Scientist: What is the target?

Colleague: A phosphopantetheine attachment site domain from Actinomycetes. The site we want to bind is a mostly helical patch of aromatic and small side chains, with acidic residues along one edge.

Scientist: The target's sequence is MTATDHADTDTSTATADATATVDLLVAVYRETLGTAGLDRDSDFYEVGGDSLTAFQITGRIQEALGVEVPVSLVFAYPTPADLASVVDSDFVRV

The starting binder, an 83-residue minibinder, is DTELVELLFRLFAAVRKHPGDARARELARAFALAVENGEDPEDAFEELKRYIKENFDGDDVEEFDDVFDELDELFAELRRRRQ

How do they meet?

Colleague: Binder helix 1 lies across target Tyr45 and Phe75, while helix 2 meets the target from Pro70 to Tyr77. All structures and outcomes here are computed predictions, not laboratory measurements. Each design is compared with the template, the best one so far.

Scientist: What about Glu6→Ala with Leu8→Phe? In helix 1, Glu6 hydrogen-bonds to target Ser51, and Leu8 rests on target Phe75.

Colleague: Predicted binding is weaker. Ala6 has no steady partner, and Phe8 reaches target Ser72 as well as Phe75. Binder Glu36 stops packing against that serine, so the ring may crowd it, though either edit could be responsible.

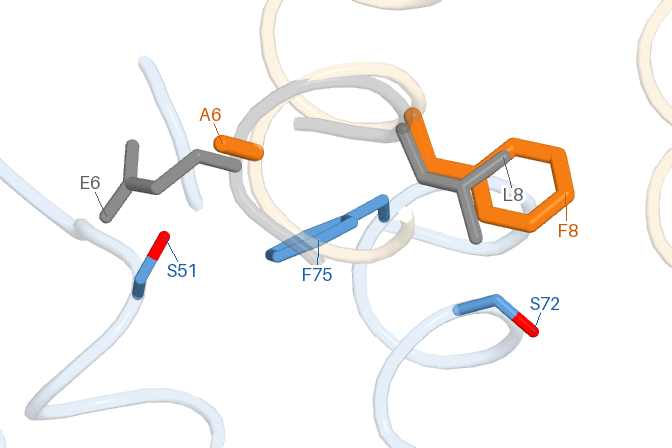
Leu8→Phe and Glu6→Ala near target Ser51, Ser72 and Phe75, with old side chains gray, new ones orange and target residues blue. Only one of the repeated predictions is pictured each time, with dashes for its possible hydrogen bonds; the text counts only contacts that most of the models share.

Scientist: And Glu6→Arg, Phe12→Leu, Arg16→Tyr and Arg29→Val? On the target, Phe12 touches Phe75 and Ala76, Arg16 lies on Tyr45 and salt-bridges to Asp43 and Glu46, and Arg29, in helix 2, contacts Ala76 and Tyr77.

Colleague: That design ranks far lower. Arg6 only grazes target Ser51, Leu12 keeps the same partners, and Val29 retains just target Tyr77. Tyr16 reaches target Pro78 and the Ala76 backbone but gives up the salt bridges, a plausible cost among several.

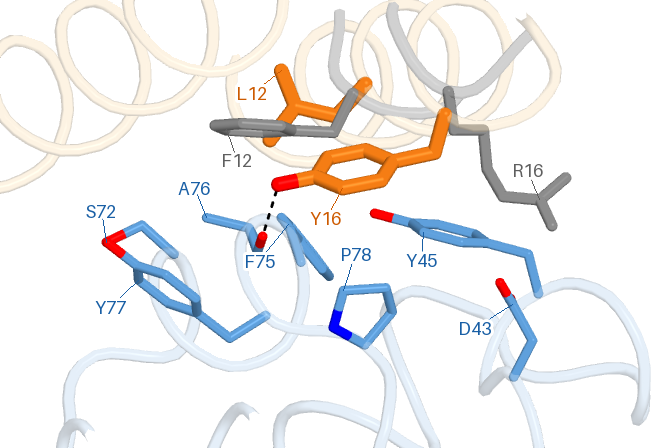
Arg16→Tyr and Phe12→Leu with target Asp43, Tyr45, Phe75, Ala76 and Pro78.

Scientist: What of Ala13→Gly with Arg29→Glu? Ala13 sits against target Tyr45, and Arg29 also hydrogen-bonds to the target's Ala76 backbone.

Colleague: The pair is predicted to strengthen binding and becomes the template. Gly13's backbone hydrogen-bonds to target Tyr45, and Glu29 bonds to target Tyr77. Binder Leu33 gains target Pro70, and Glu36 gains bonds to the backbone of target Val71 and Ser72. Removing a methyl may let the helices settle closer, but the edits aren't separated.

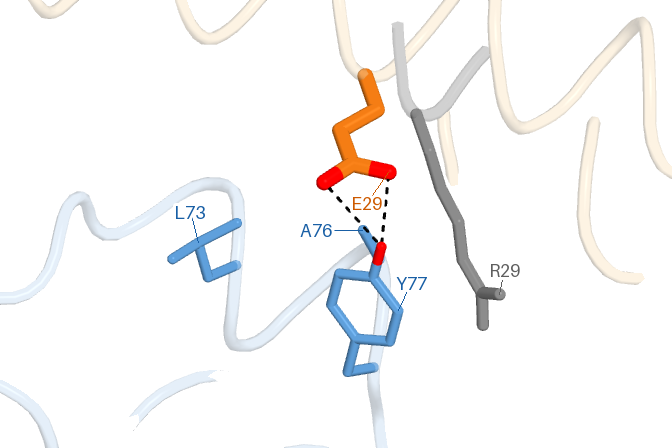
Arg29→Glu beside target Leu73, Ala76 and Tyr77.

Scientist: How does Leu8→Met fare alone, at the contact with target Phe75?

Colleague: It ranks lower. Met8 extends to target Ser72, while binder Leu33 and Glu36 lose their new contacts. The longer side chain probably interferes with the seating of helix 2.

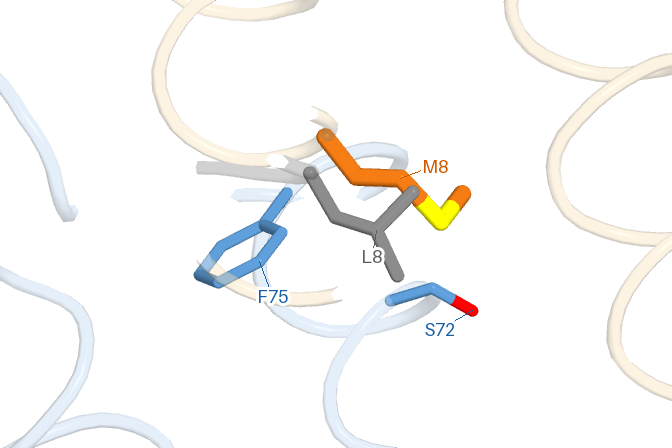
Leu8→Met with target Ser72 and Phe75.

Scientist: And Glu6→Lys with Leu8→Tyr, replacing the residues on target Ser51 and Phe75?

Colleague: Predicted binding is weaker. Lys6 hardly reaches Ser51. Tyr8 spreads onto target Ser72, and binder Glu36 loses its backbone bonds, again suggesting crowding.

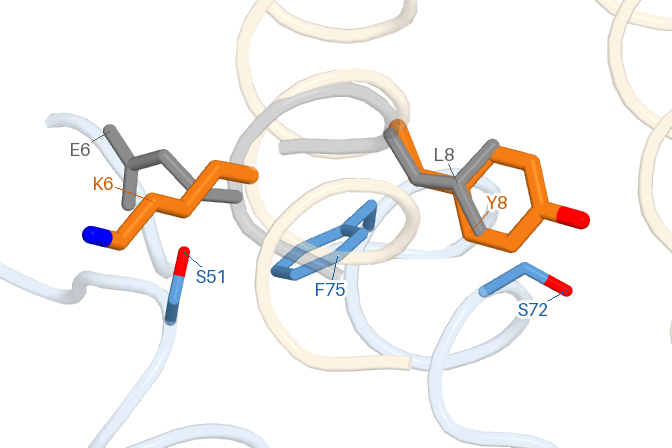
Leu8→Tyr and Glu6→Lys near target Ser51, Ser72 and Phe75.

Scientist: Consider Val5→Tyr, Glu29→Val, Asn37→Lys and the binder's own Ala76→Glu. Val5 now touches target Ser51 and Phe75, and Glu29 bonds to target Tyr77. The other two have no steady contact.

Colleague: This ranks higher and is the new template. Tyr5 lies against target Phe55 and Val71, Val29 only brushes the target, and Lys37 and Glu76 make no steady contact. The ring may cover that hydrophobic patch well, though no edit is isolated. Binder Glu6 loses its hydrogen bond, so both that bond and Glu29's appear dispensable.

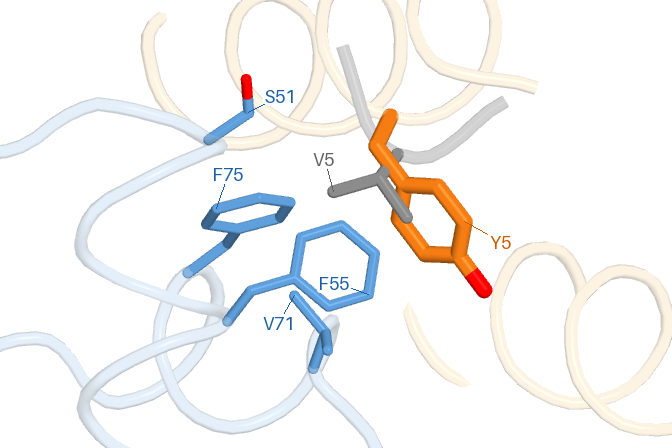
Val5→Tyr among target Ser51, Phe55, Val71 and Phe75.

Scientist: What about Phe56→Leu, in a binder loop with no steady target contact?

Colleague: Predicted binding is essentially unchanged, so the template stays. Leucine is likewise away from the interface.

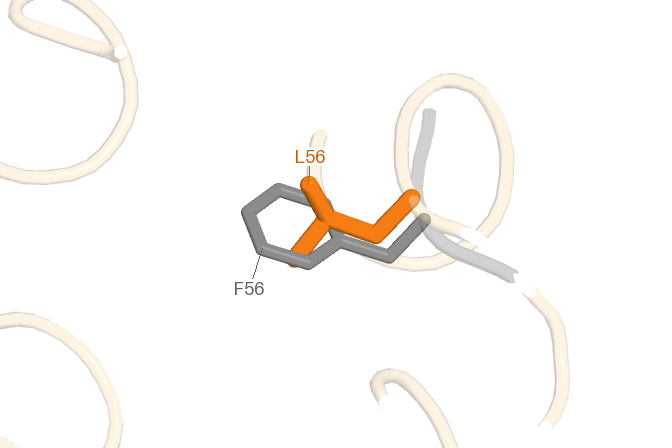
Phe56→Leu, with no target residue near enough to draw.

Scientist: Take Leu8→Met, Phe9→Trp, Ala32→Leu and Glu36→Trp. Leu8 is on target Phe75, and Phe9 sits among target Phe44, Tyr45, Gly49, Asp50 and Phe75. Ala32 skims target Ser72, while Glu36 bonds to target Val71 and Ser72.

Colleague: Together they are predicted to weaken binding. Trp9 bonds to the target's Gly49 backbone but loses Phe44. Leu32 touches target Pro70, Ser72 and Leu73, and Trp36 trades hydrogen bonds for packing on target Val69, Pro70 and Phe91. Bulk may be a poor substitute for those bonds, although Met8 already ranks lower alone.

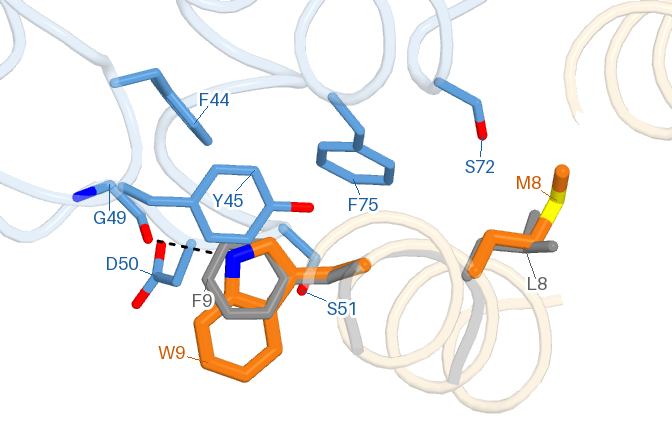
Phe9→Trp and Leu8→Met with target Phe44, Tyr45, Gly49, Ser72 and Phe75.

Scientist: And Arg25→Gln? That helix 2 arginine leans on target Tyr77.

Colleague: It ranks about level and isn't carried forward. Gln25 hydrogen-bonds to the target's Ala76 backbone instead, apparently an even exchange.

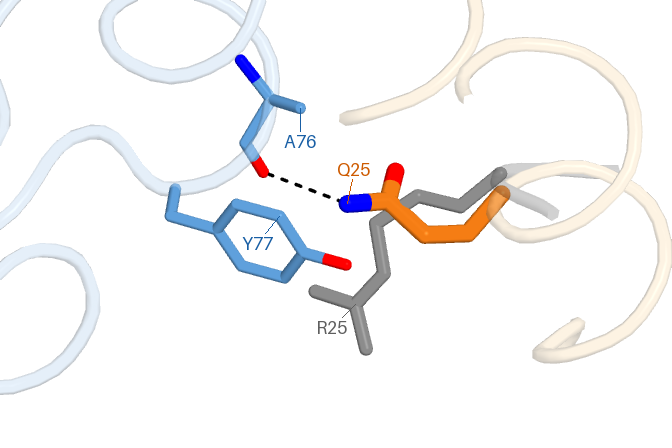
Arg25→Gln beside target Ala76 and Tyr77.

Scientist: How about Phe9→Val, Arg16→Lys, Leu33→Ile and Glu36→Asp? Those residues occupy the target's aromatic pocket, its acidic edge, Pro70 and the Val71–Ser72 backbone, respectively.

Colleague: Predicted binding is much weaker, and no reliable bound arrangement emerges, so there are no contacts to read. Three edits shorten interface side chains, and similar chemistry may not make up for lost reach.

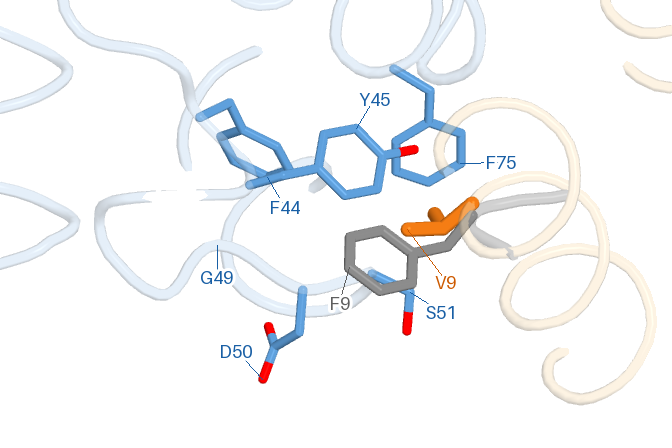
Phe9→Val overlaid on the template's pose, near target Phe44, Tyr45 and Phe75.

Scientist: What happens with Arg16→Gln and Leu33→Phe? Arg16 pairs with target Asp43 and Glu46, and Leu33 touches target Pro70.

Colleague: The design ranks lower. Phe33 adds target Leu73. Gln16 keeps target Tyr45 and hydrogen-bonds to Asp43, but cannot form salt bridges. Losing the charge is the likelier cause, though the phenylalanine may contribute.

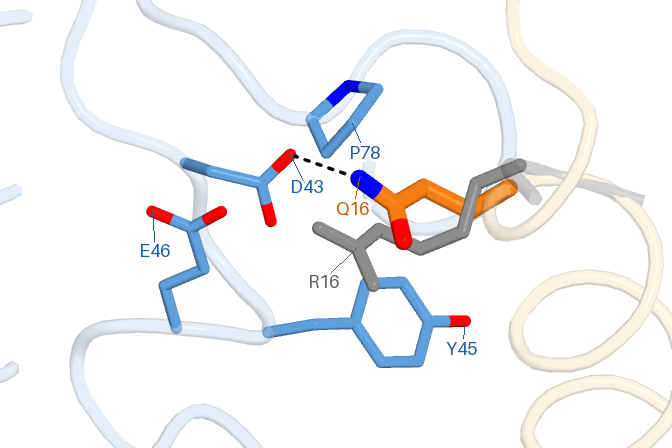
Arg16→Gln with target Asp43, Tyr45 and Glu46.

Scientist: And Tyr5→Met, Phe9→Tyr, Phe12→Tyr and Ala32→Pro? On the target, Tyr5 covers Phe55 and Val71, both phenylalanines meet Phe75, and Ala32 is just within reach of Ser72.

Colleague: These are predicted to weaken binding greatly. Met5 and Tyr12 keep the same partners, while Tyr9 loses target Phe44 and bonds to the Gly49 backbone. Pro32 presses on target Ser72, and binder Glu36 loses its hydrogen bonds. Proline may distort helix 2, and the added hydroxyls may be awkward to bury.

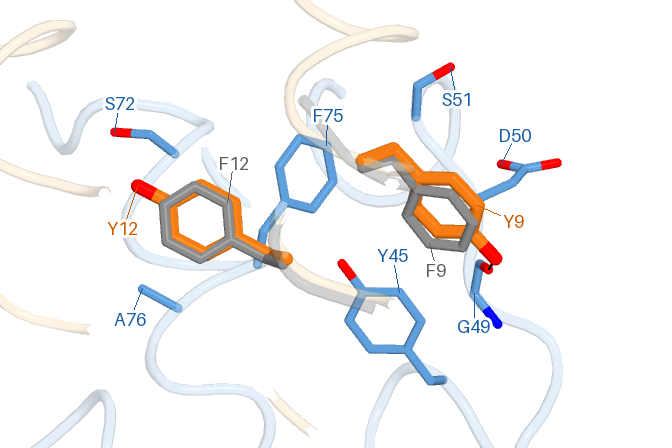
Phe9→Tyr and Phe12→Tyr with target Tyr45, Gly49, Phe75 and Ala76.

Scientist: What does Phe9→Gly do alone, replacing the ring between target Phe44, Tyr45 and Phe75?

Colleague: Predicted binding is weaker. The backbone bond to target Tyr45 survives, but all the packing at this position goes. That points to the ring's value, though glycine may also loosen the helix.

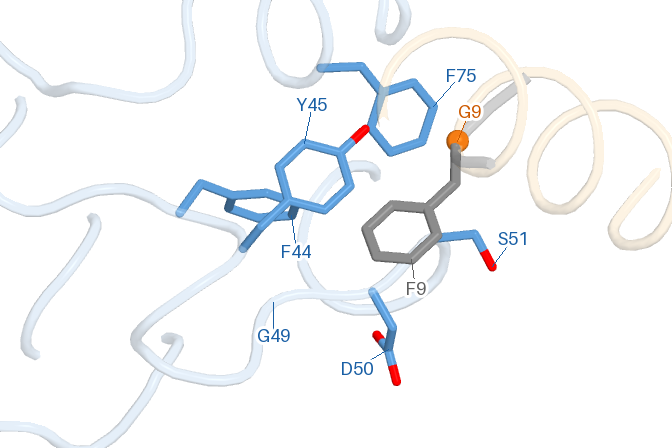
Phe9→Gly among target Phe44, Tyr45, Gly49, Asp50 and Phe75.

Scientist: Consider Phe12→Gln, Arg25→Tyr, Leu33→Phe and Glu36→Phe. On the target, the originals meet Phe75 and Ala76, Tyr77, Pro70, and the Val71–Ser72 backbone, respectively.

Colleague: It ranks far lower, with no dependable placement on the target. A polar side chain replaces a packing ring at 12, and a ring replaces a hydrogen-bond acceptor at 36. Either mismatch could matter.

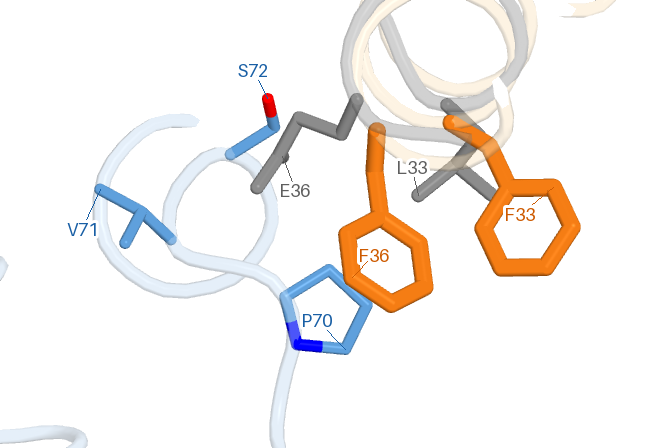
Glu36→Phe and Leu33→Phe superimposed on the template's pose, near target Pro70, Val71 and Ser72.

Scientist: And Asp1→Ser, at the binder's N-terminus, which has no steady target contact?

Colleague: It is predicted to strengthen binding and becomes the template. Ser1 has no steady partner either, so its contacts don't explain the gain.

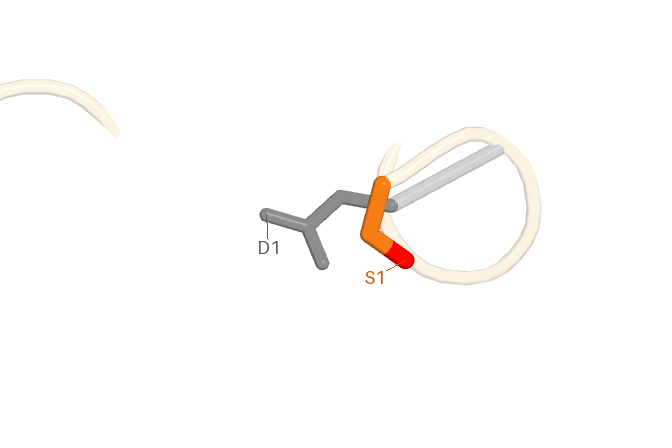
Asp1→Ser, with no target residue close enough to show.

Scientist: What about Glu6→Pro, Phe9→Asn, Leu33→Val and Glu36→Tyr? Glu6 grazes target Ser51, Phe9 fills the pocket, Leu33 now touches target Pro70 and Leu73, and Glu36 bonds to target Val71 and Ser72.

Colleague: Predicted binding is far weaker, and the pose is too uncertain to interpret. Proline may disturb helix 1 while the other edits undermine packing and hydrogen bonds, but the causes can't be separated.

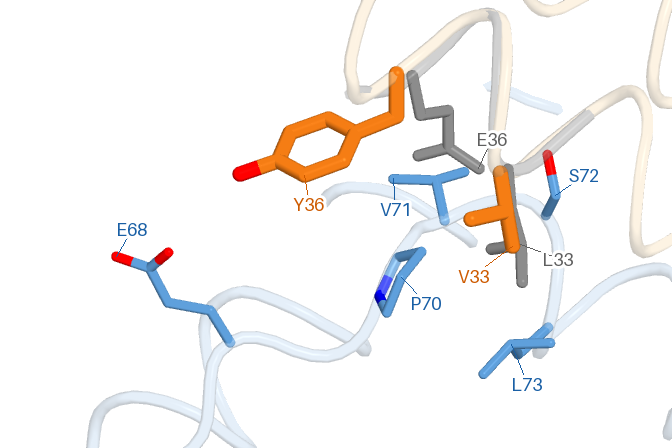
Glu36→Tyr and Leu33→Val laid over the template's pose, near target Pro70, Val71, Ser72 and Leu73.

Scientist: Which design is best overall?

Colleague: The one carrying Asp1→Ser, Val5→Tyr, Ala13→Gly, Arg29→Val, Asn37→Lys and Ala76→Glu. It ranks far higher than the start, with a confidently predicted interface.

Its sequence is STELYELLFRLFGAVRKHPGDARARELAVAFALAVEKGEDPEDAFEELKRYIKENFDGDDVEEFDDVFDELDELFEELRRRRQ

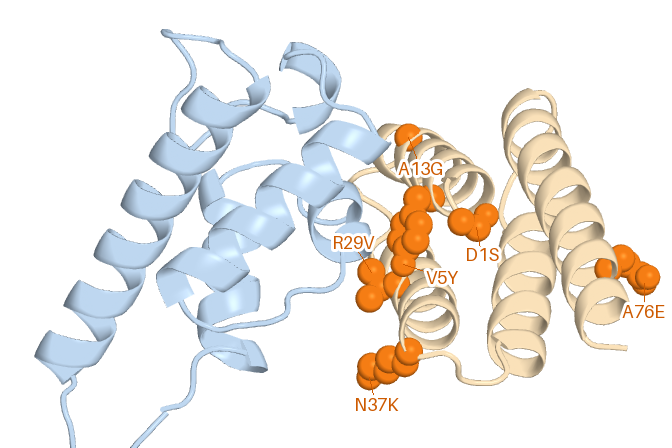
The final complex, with the target pale blue, the binder pale orange and side chains that differ from the start as orange spheres.

Scientist: So what does this target want from a binder?

Colleague: Along helix 1, the predictions favor phenylalanines at 9 and 12 around target Phe75, leucine at 8, and a positive arginine at 16 facing target Asp43 and Glu46. Tyrosine at 5, over target Phe55 and Val71, and glycine at 13, against target Tyr45, also belong to the higher-ranking designs. Along helix 2, they favor leucine at 33 on target Pro70 and glutamate at 36, long enough to accept hydrogen bonds from the target's Val71–Ser72 backbone. Positions 25 and 29 seem more tolerant.

They disfavor longer or bulkier side chains at 8 and losing the ring at 9, both seen in single edits. With less certainty, since those edits come in groups, they also disfavor removing the charge at 16, replacing Glu36 and putting proline in either helix.